A site that mixes exposed nonpolar side chains with charged ones poses a double problem: a binder has to cover the former without cutting the latter off from water or a polar partner. The target here, UPF0102 protein A2Y07_11940 from Planctomycetota, presented such a surface, built mostly of strands and loops.

Target sequence: MLGFVFNRRALLKDPKRLGRWGEIKSERFLRRKGLRTLARNFNCKTGEIDLVMAEPRDGTIVFVEVKTRTSEEYFAAEAAVTAAKRRCVVSAAKYFAIRNKVEGRPRRFDVVAVVLGKKGEPEIRHFEYAVVP

Starting sequence of the 73-residue helical minibinder: QNIKREFKYFKSRFKMILEELIIAAKKGKDPEKFEKVTRALVKEFRKVMREFKKFLEENSPEELLEVFLEELQ

Predicted complex (target, then binder):
């Protein structure tokens, strides 16, 4: 779909649309870095994962948390990672691995931060291993 | 190697905190909100620093040096 019309005002008024926009931009960014998409918006009872990607060079499964915000927002909470959050993402990752029969592959947990710029451009930062040591 | 993965974790955590501090400083819209955000980020920095200190203490200097040199490349 090459003709999608970007509407910054609609994104600012709708957090769910902003979040989806951020996930789309994050996925494209990660694909350009060579990762392959395995799943989007994986949900289970113990948690959710925004993106699940694969590193084809070594088979690592990359679980991605996407953090999307506008250029006008404060950000302090995004720097914090709680033990409860870590448990939730680890649990969801285990469930994904069992369901998809990839338990034997290495795993990592990344964060992708996406900022909606004033002209609608994405500013993307990728933090590898940022959730679980 | 677990040491390499742990080092990348700390590198990412410090980078995230520093970048948020820089952004907060540049946006300086509301002094009270800026002070609150900065205080929270400094608190998180100290927490991660304590964890990093333990990581350094728990690993051999030779292994740490090897990982450090790899990350500079």
């Amino acid at each position: 779909m090459l003709g999608f019309v970007f509407n910054r005002r609609a994104l600012l008024k709708d957090p769910k649309r902003l979040g989806r926009w951020g996930e789309i931009k994050s996925e494209r960014f990660l694909r350009r870095k060579g990762l392959r998409t395995l799943a989007r918006n994986f949900n289970c009872k113990t948690g959710e994962i925004d993106l699940v990607m694969a590193e084809p060079r070594d088979g690592t499964i990359v679980f991605v948390e996407v953090k999307t915000r506008t250029s006008e927002e404060y950000f302090a909470a995004e720097a914090a990672v709680t033990a409860a959050k870590r448990r939730c993402v680890v649990s969801a990752a285990k469930y994904f691995a069992i369901r998809n029969k990839v338990e034997g592959r290495p795993r990592r947990f990344d964060v992708v931060a996406v900022v909606l710029g004033k002209k609608g451009e994405p500013e993307i930062r990728h933090f590898e291993y940022a959730v679980v040591p | 190697q677990n040491i390499k993965r742990e080092f990348k974790y700390f590198k990412s955590r410090f980078k995230m905190i520093l970048e948020e501090l820089i952004i907060a400083a540049k946006k300086g819209k509301d002094p009270e909100k800026f002070e609150k955000v900065t205080r929270a980020l400094v608190k998180e920095f100290r927490k991660v620093m304590r964890e990093f200190k333990k990581f350094l203490e728990e690993n051999s200097p030779e292994e740490l040096l090897e990982v450090f040199l790899e990350e500079l490349q």

Every structure below was modelled, and every verdict on binding is a prediction drawn from a modelled interface rather than a measurement.

The first variant, Arg13→Asn + Met16→Ala, was expected to be a much weaker binder than the start, which remained the working design. On the binder's first helix, Arg13 had hydrogen-bonded to the backbone of target Ala79, while Met16 lay against target Val111 and Phe127. The variant could not be placed reliably. Alanine may have left that nonpolar patch uncovered, but the edits were not separated.

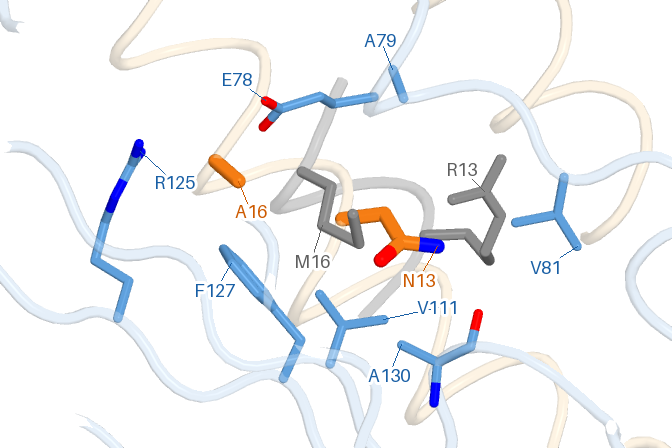
Arg13→Asn + Met16→Ala laid onto the earlier pose, with old side chains gray, new ones orange, and target residues including Ala79, Val111 and Phe127 blue. Only one of the repeated predictions is pictured each time, with dashes for its possible hydrogen bonds; only those that persist from model to model count as bonds in the text.

With Lys15→Ala + Lys27→Tyr, the design was expected to be a stronger binder, and both edits were kept. Ala15 still touched target Phe127. Lys27 had hydrogen-bonded to the backbone of target Ser71; the tyrosine rested against target Ser71 and Lys118 and hydrogen-bonded to Glu123. A broad ring with a polar tip plausibly suited this mixed surface, although Ala15 may also have contributed.

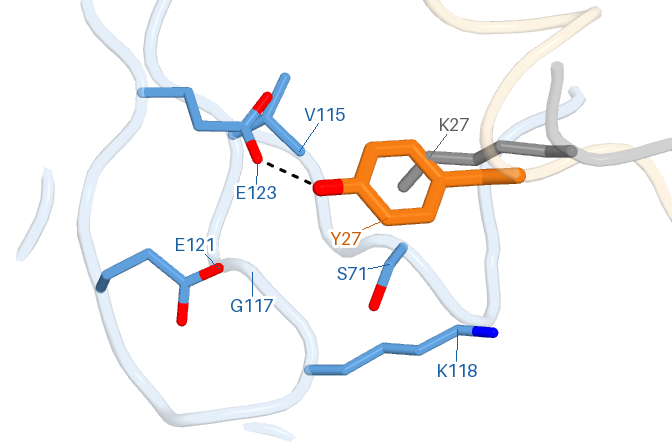
Lys27→Tyr near target Ser71, Lys118 and Glu123, with the old binder laid onto the new pose.

Met16→Val was expected to give a much weaker binder and was discarded. No dependable pose emerged. Valine is nonpolar too, but it is shorter and less at home in a helix, so it probably could not match methionine's reach toward target Val111 and Phe127.

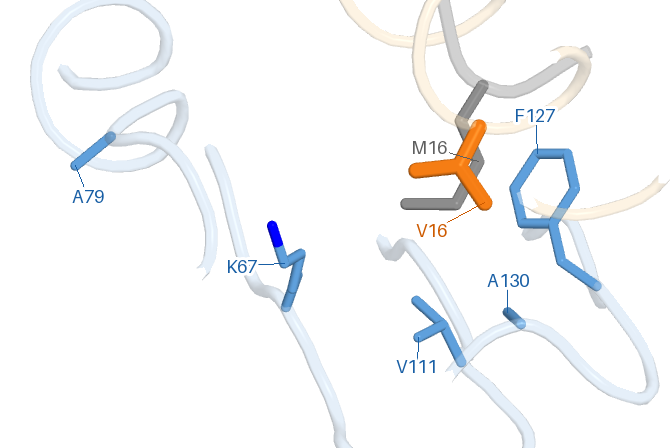
Met16→Val beside target Ala79, Val111 and Phe127.

Tyr9→Trp + Met16→Leu + Glu20→Leu also led to a much weaker expected binder and was dropped. Tyr9 had lain along the target loop from Tyr129 to Pro133, and Glu20 had formed a salt bridge with target Arg69. Without a trustworthy pose, the larger ring, the branched leucine at 16 and the missing charge all remained possible causes.

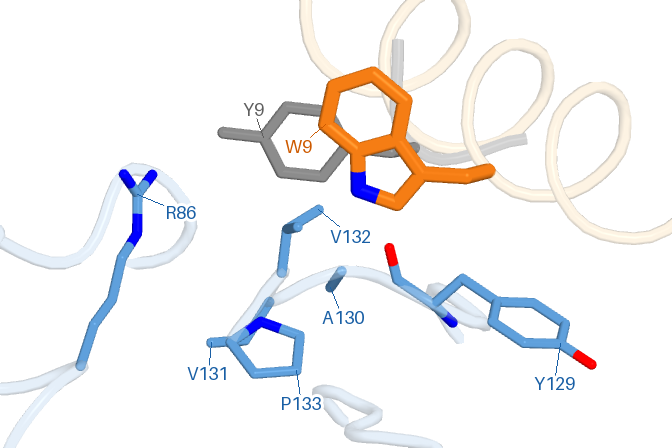
Tyr9→Trp beside target Arg86 and the Tyr129 to Pro133 loop.

For Ile3→Val + Arg5→Glu, the expectation was a much weaker binder, so the working design stood. Position 3 had no lasting target contact in either form. Glu5 stayed against target Tyr129 but lost arginine's packing and hydrogen bond at target Pro133, which binder Glu6 also left. This end may have loosened, though an indirect effect of Val3 was also possible.

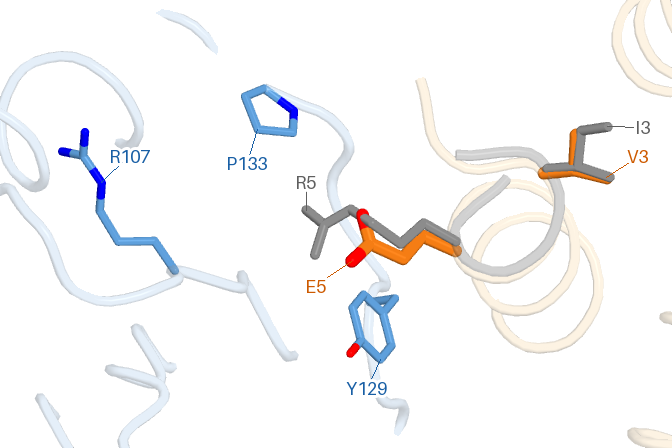
Ile3→Val + Arg5→Glu with target Arg107, Tyr129 and Pro133.

The variant Ala15→Asp + Glu20→Val was expected to be a far weaker binder and was set aside. Its placement was uncertain, but chemistry suggested two costs: aspartate brought a charge beside the ring of target Phe127, and valine could replace neither Glu20's salt bridge to target Arg69 nor its hydrogen bond to target Tyr74.

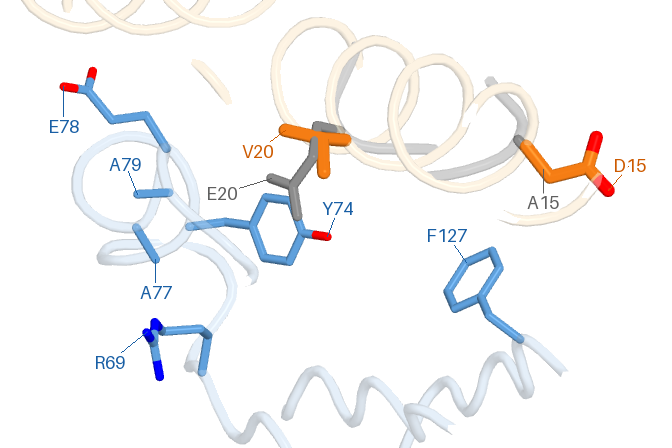
Ala15→Asp + Glu20→Val with target Arg69, Tyr74 and Phe127.

From Glu6→Met + Glu20→Phe + Ile23→Val came another much weaker expected binder, which was not kept. The original residues had met target Pro133, Arg69 and Val115, respectively. Losing the acid at 20 was again a suspect, but combined edits and an unresolved pose prevented a firm assignment.

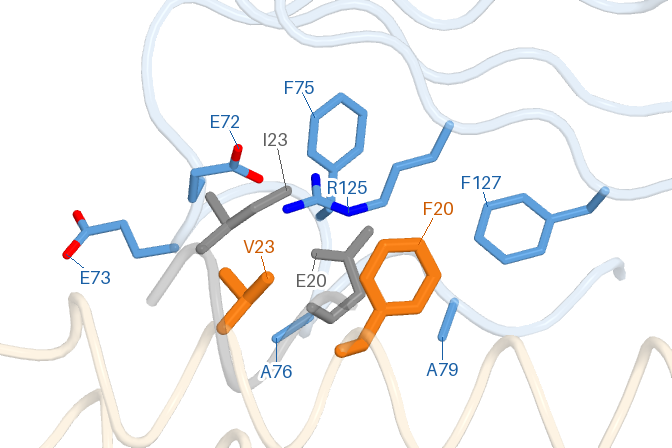
Glu20→Phe + Ile23→Val near target Phe75, Ala79 and Arg125.

Glu19→Phe + Gly28→Glu + Val37→Ile was expected to be a stronger binder and became the working design. Phe19 gave up a salt bridge to target Arg125 but still lay against that residue and Phe127, and now reached target Ala113 and Val115. Covering these nonpolar strand residues probably outweighed the lost ion pair. Glu28, in the binder's loop, made no stable contact, while position 37, on its second helix, shifted from target Phe75 and Ala77 to Tyr74. No edit's share was isolated.

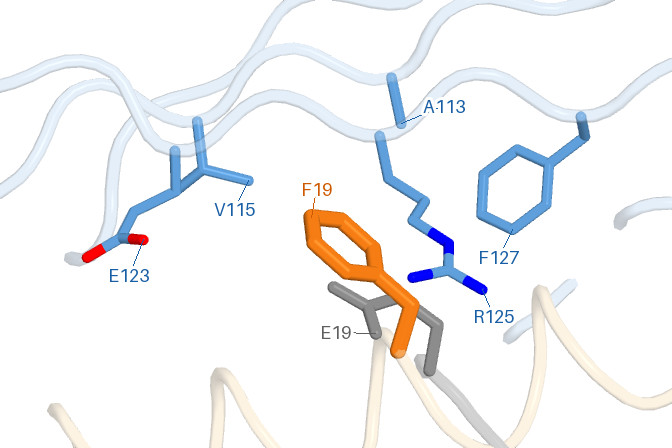
Glu19→Phe among target Ala113, Val115, Arg125 and Phe127.

Glu20→Asp left expected binding about the same and was not adopted. The shorter acid preserved the salt bridge to target Arg69 and touched target Tyr74 and Ala76, suggesting that charge mattered more here than length.

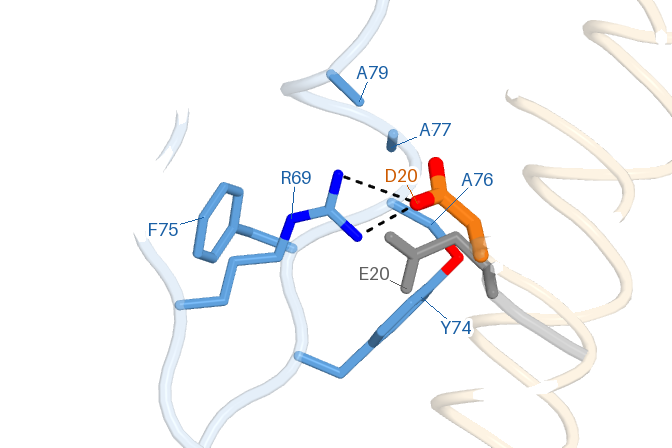
Glu20→Asp beside target Arg69, Tyr74 and Ala76.

After Tyr9→Phe + Ile23→Val, a much weaker binder was expected, and neither edit survived. Phe9 still lay on target Ala130 and Val132 and added Val131, whereas Val23 kept target Val115 but lost Glu123. Only a hydroxyl and a methyl group had gone, and the modest contact changes did not explain so large an effect.

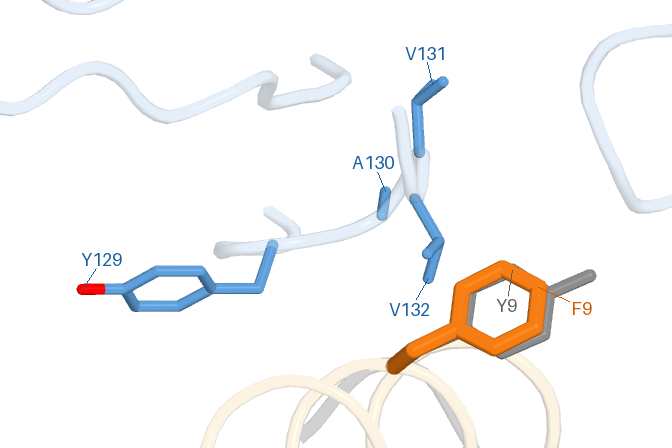
Tyr9→Phe along target Tyr129, Ala130, Val131 and Val132.

Arg5→Glu alone was expected to make a comparable binder, so arginine stayed. Either side chain rested on target Tyr129. This cast suspicion on Val3 in the earlier pairing, although by now Arg5 no longer had a hydrogen bond to target Pro133 to lose.

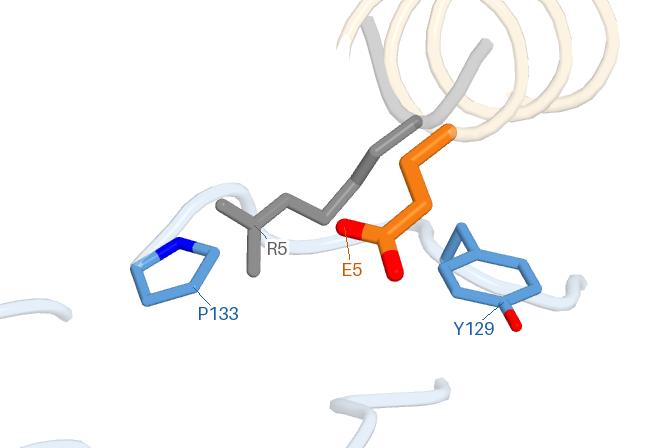
Arg5→Glu with target Tyr129 and Pro133.

Combining Ile23→Tyr + Tyr27→Lys + Ile37→Thr was expected to yield a far weaker binder, leaving the working design unchanged. No credible pose was found. Tyrosine may have crowded target Val115, while lysine removed the ring lying against target Gly117 and Lys118, and threonine offered target Tyr74 less nonpolar surface.

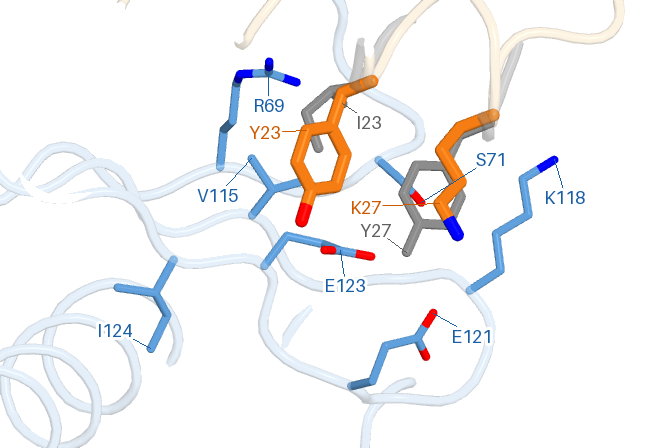
Ile23→Tyr + Tyr27→Lys laid onto the earlier pose, near target Val115, Lys118 and Glu123.

With Phe10→His, the variant was expected to be about as strong a binder and was not retained. Neither ring made persistent contact with the target, which probably explained the tolerance.

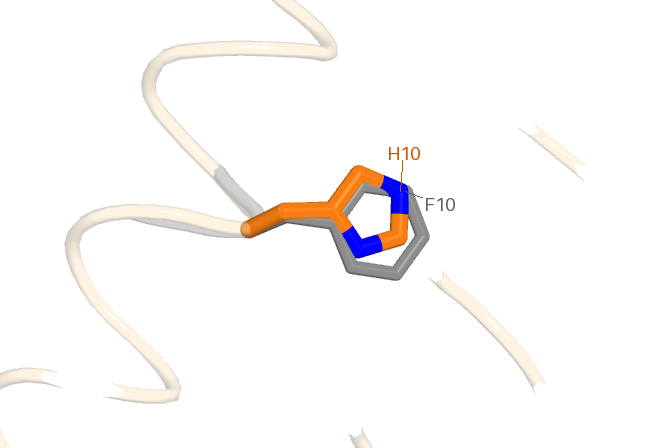
Phe10→His, with no target residue close enough to be drawn.

Arg13→Asn alone was expected to produce a stronger binder and was carried forward. Arginine had been resting against target Ala80; asparagine instead hydrogen-bonded to the backbone of target Ala130. Binder Tyr9 gained a hydrogen bond to target Arg86, and binder Met16 reached Ala130, although binder Ile23 and Tyr27 lost some contacts. The compact amide apparently seated this part of the helix better. In hindsight, Met16→Ala was the likelier liability in the first variant.

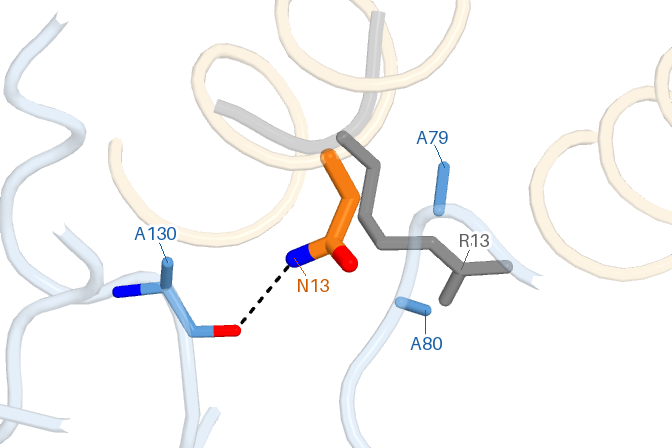
Arg13→Asn near target Ala79, Ala80 and Ala130.

The pair Arg5→Glu + Ile22→Glu gave a stronger expected binder, and both edits entered the working design. Position 5 remained on target Tyr129. Ile22 had lacked a regular partner, whereas Glu22 formed a salt bridge with target Arg125, once paired with binder Glu19. Since Arg5→Glu had been neutral in a similar background, this bridge was the likelier source of the gain.

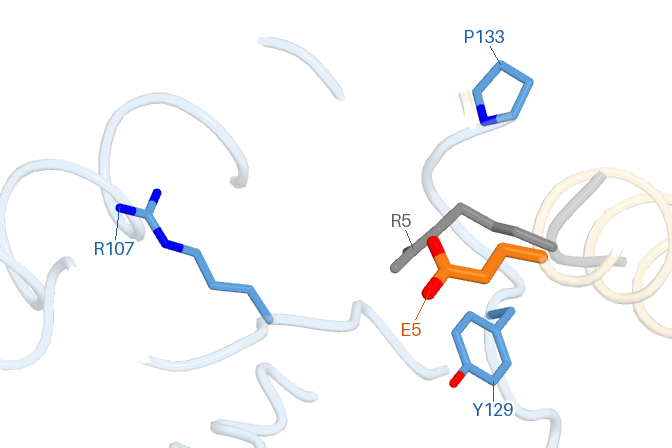
Arg5→Glu near target Arg107, Tyr129 and Pro133.

Asn13→Gln + Tyr27→Lys was expected to be a weaker binder and was dropped. Gln13 preserved the bond to the backbone of target Ala130, but binder Tyr9 lost its bond to target Arg86. Lys27 touched only target Ser71, giving up Gly117, Lys118 and Glu123. Either loss could have contributed.

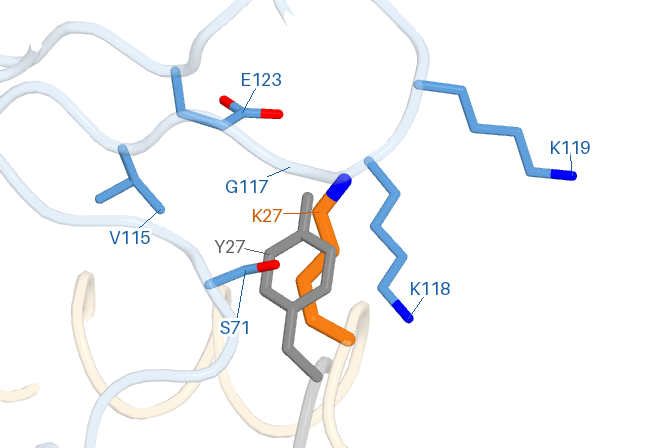
Tyr27→Lys among target Ser71, Gly117, Lys118 and Glu123.

For Ile17→Ala + Lys26→Leu, a much weaker binder was expected, and the working design held. Ile17 had only grazed target Ala79, but Lys26 had formed a salt bridge with target Glu123; neither replacement kept a contact. Binder Tyr9 also lost target Arg86 and Val131. The broken bridge was a plausible cause, though Ile17 may have supported the interface indirectly.

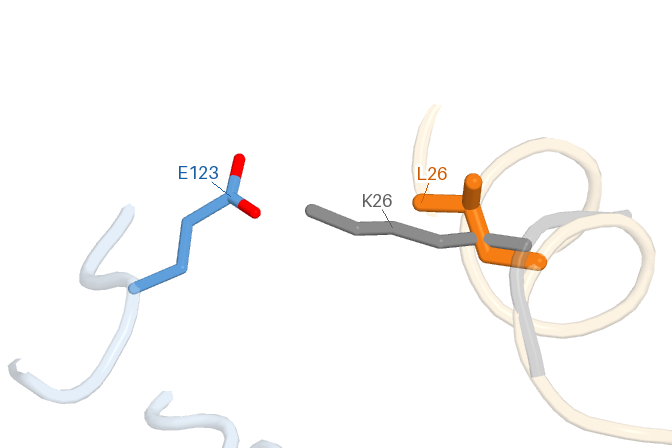
Lys26→Leu beside target Glu123.

The best design overall carried Arg5→Glu + Arg13→Asn + Lys15→Ala + Glu19→Phe + Ile22→Glu + Lys27→Tyr + Gly28→Glu + Val37→Ile. Its interface was modelled with confidence, and it was expected to be a much stronger binder than the start.

Final sequence: QNIKEEFKYFKSNFAMILFELEIAAKYEKDPEKFEKITRALVKEFRKVMREFKKFLEENSPEELLEVFLEELQ

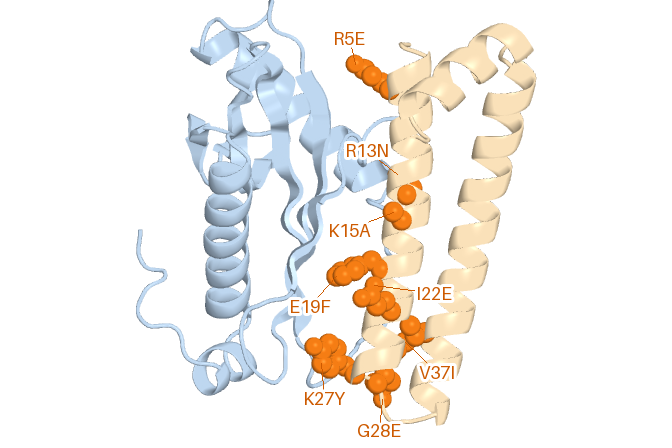
The whole final complex, with the target pale blue, the binder pale orange, and side chains that differ from the start as orange spheres.

For this target, the predictions favored a helix with a nonpolar center: binder Met16 reaching target Val111 and Phe127, Phe19 covering target Ala113 and Val115, and Ile23 alongside. Tyrosines at binder positions 9 and 27 flanked it, each combining packing with a hydrogen bond, while a short amide at 13 engaged the target backbone. Around the edge, the favored charges were complementary, with acids at 20 and 22 for target Arg69 and Arg125, and lysine at 26 for target Glu123. Binder position 10, and position 5 in the later designs, tolerated change. The clearest thing to avoid was shortening Met16. On the less direct evidence of combined edits, the predictions also disfavored removing the charge at 20 or 26, or replacing binder Tyr9, Ile23 or Tyr27.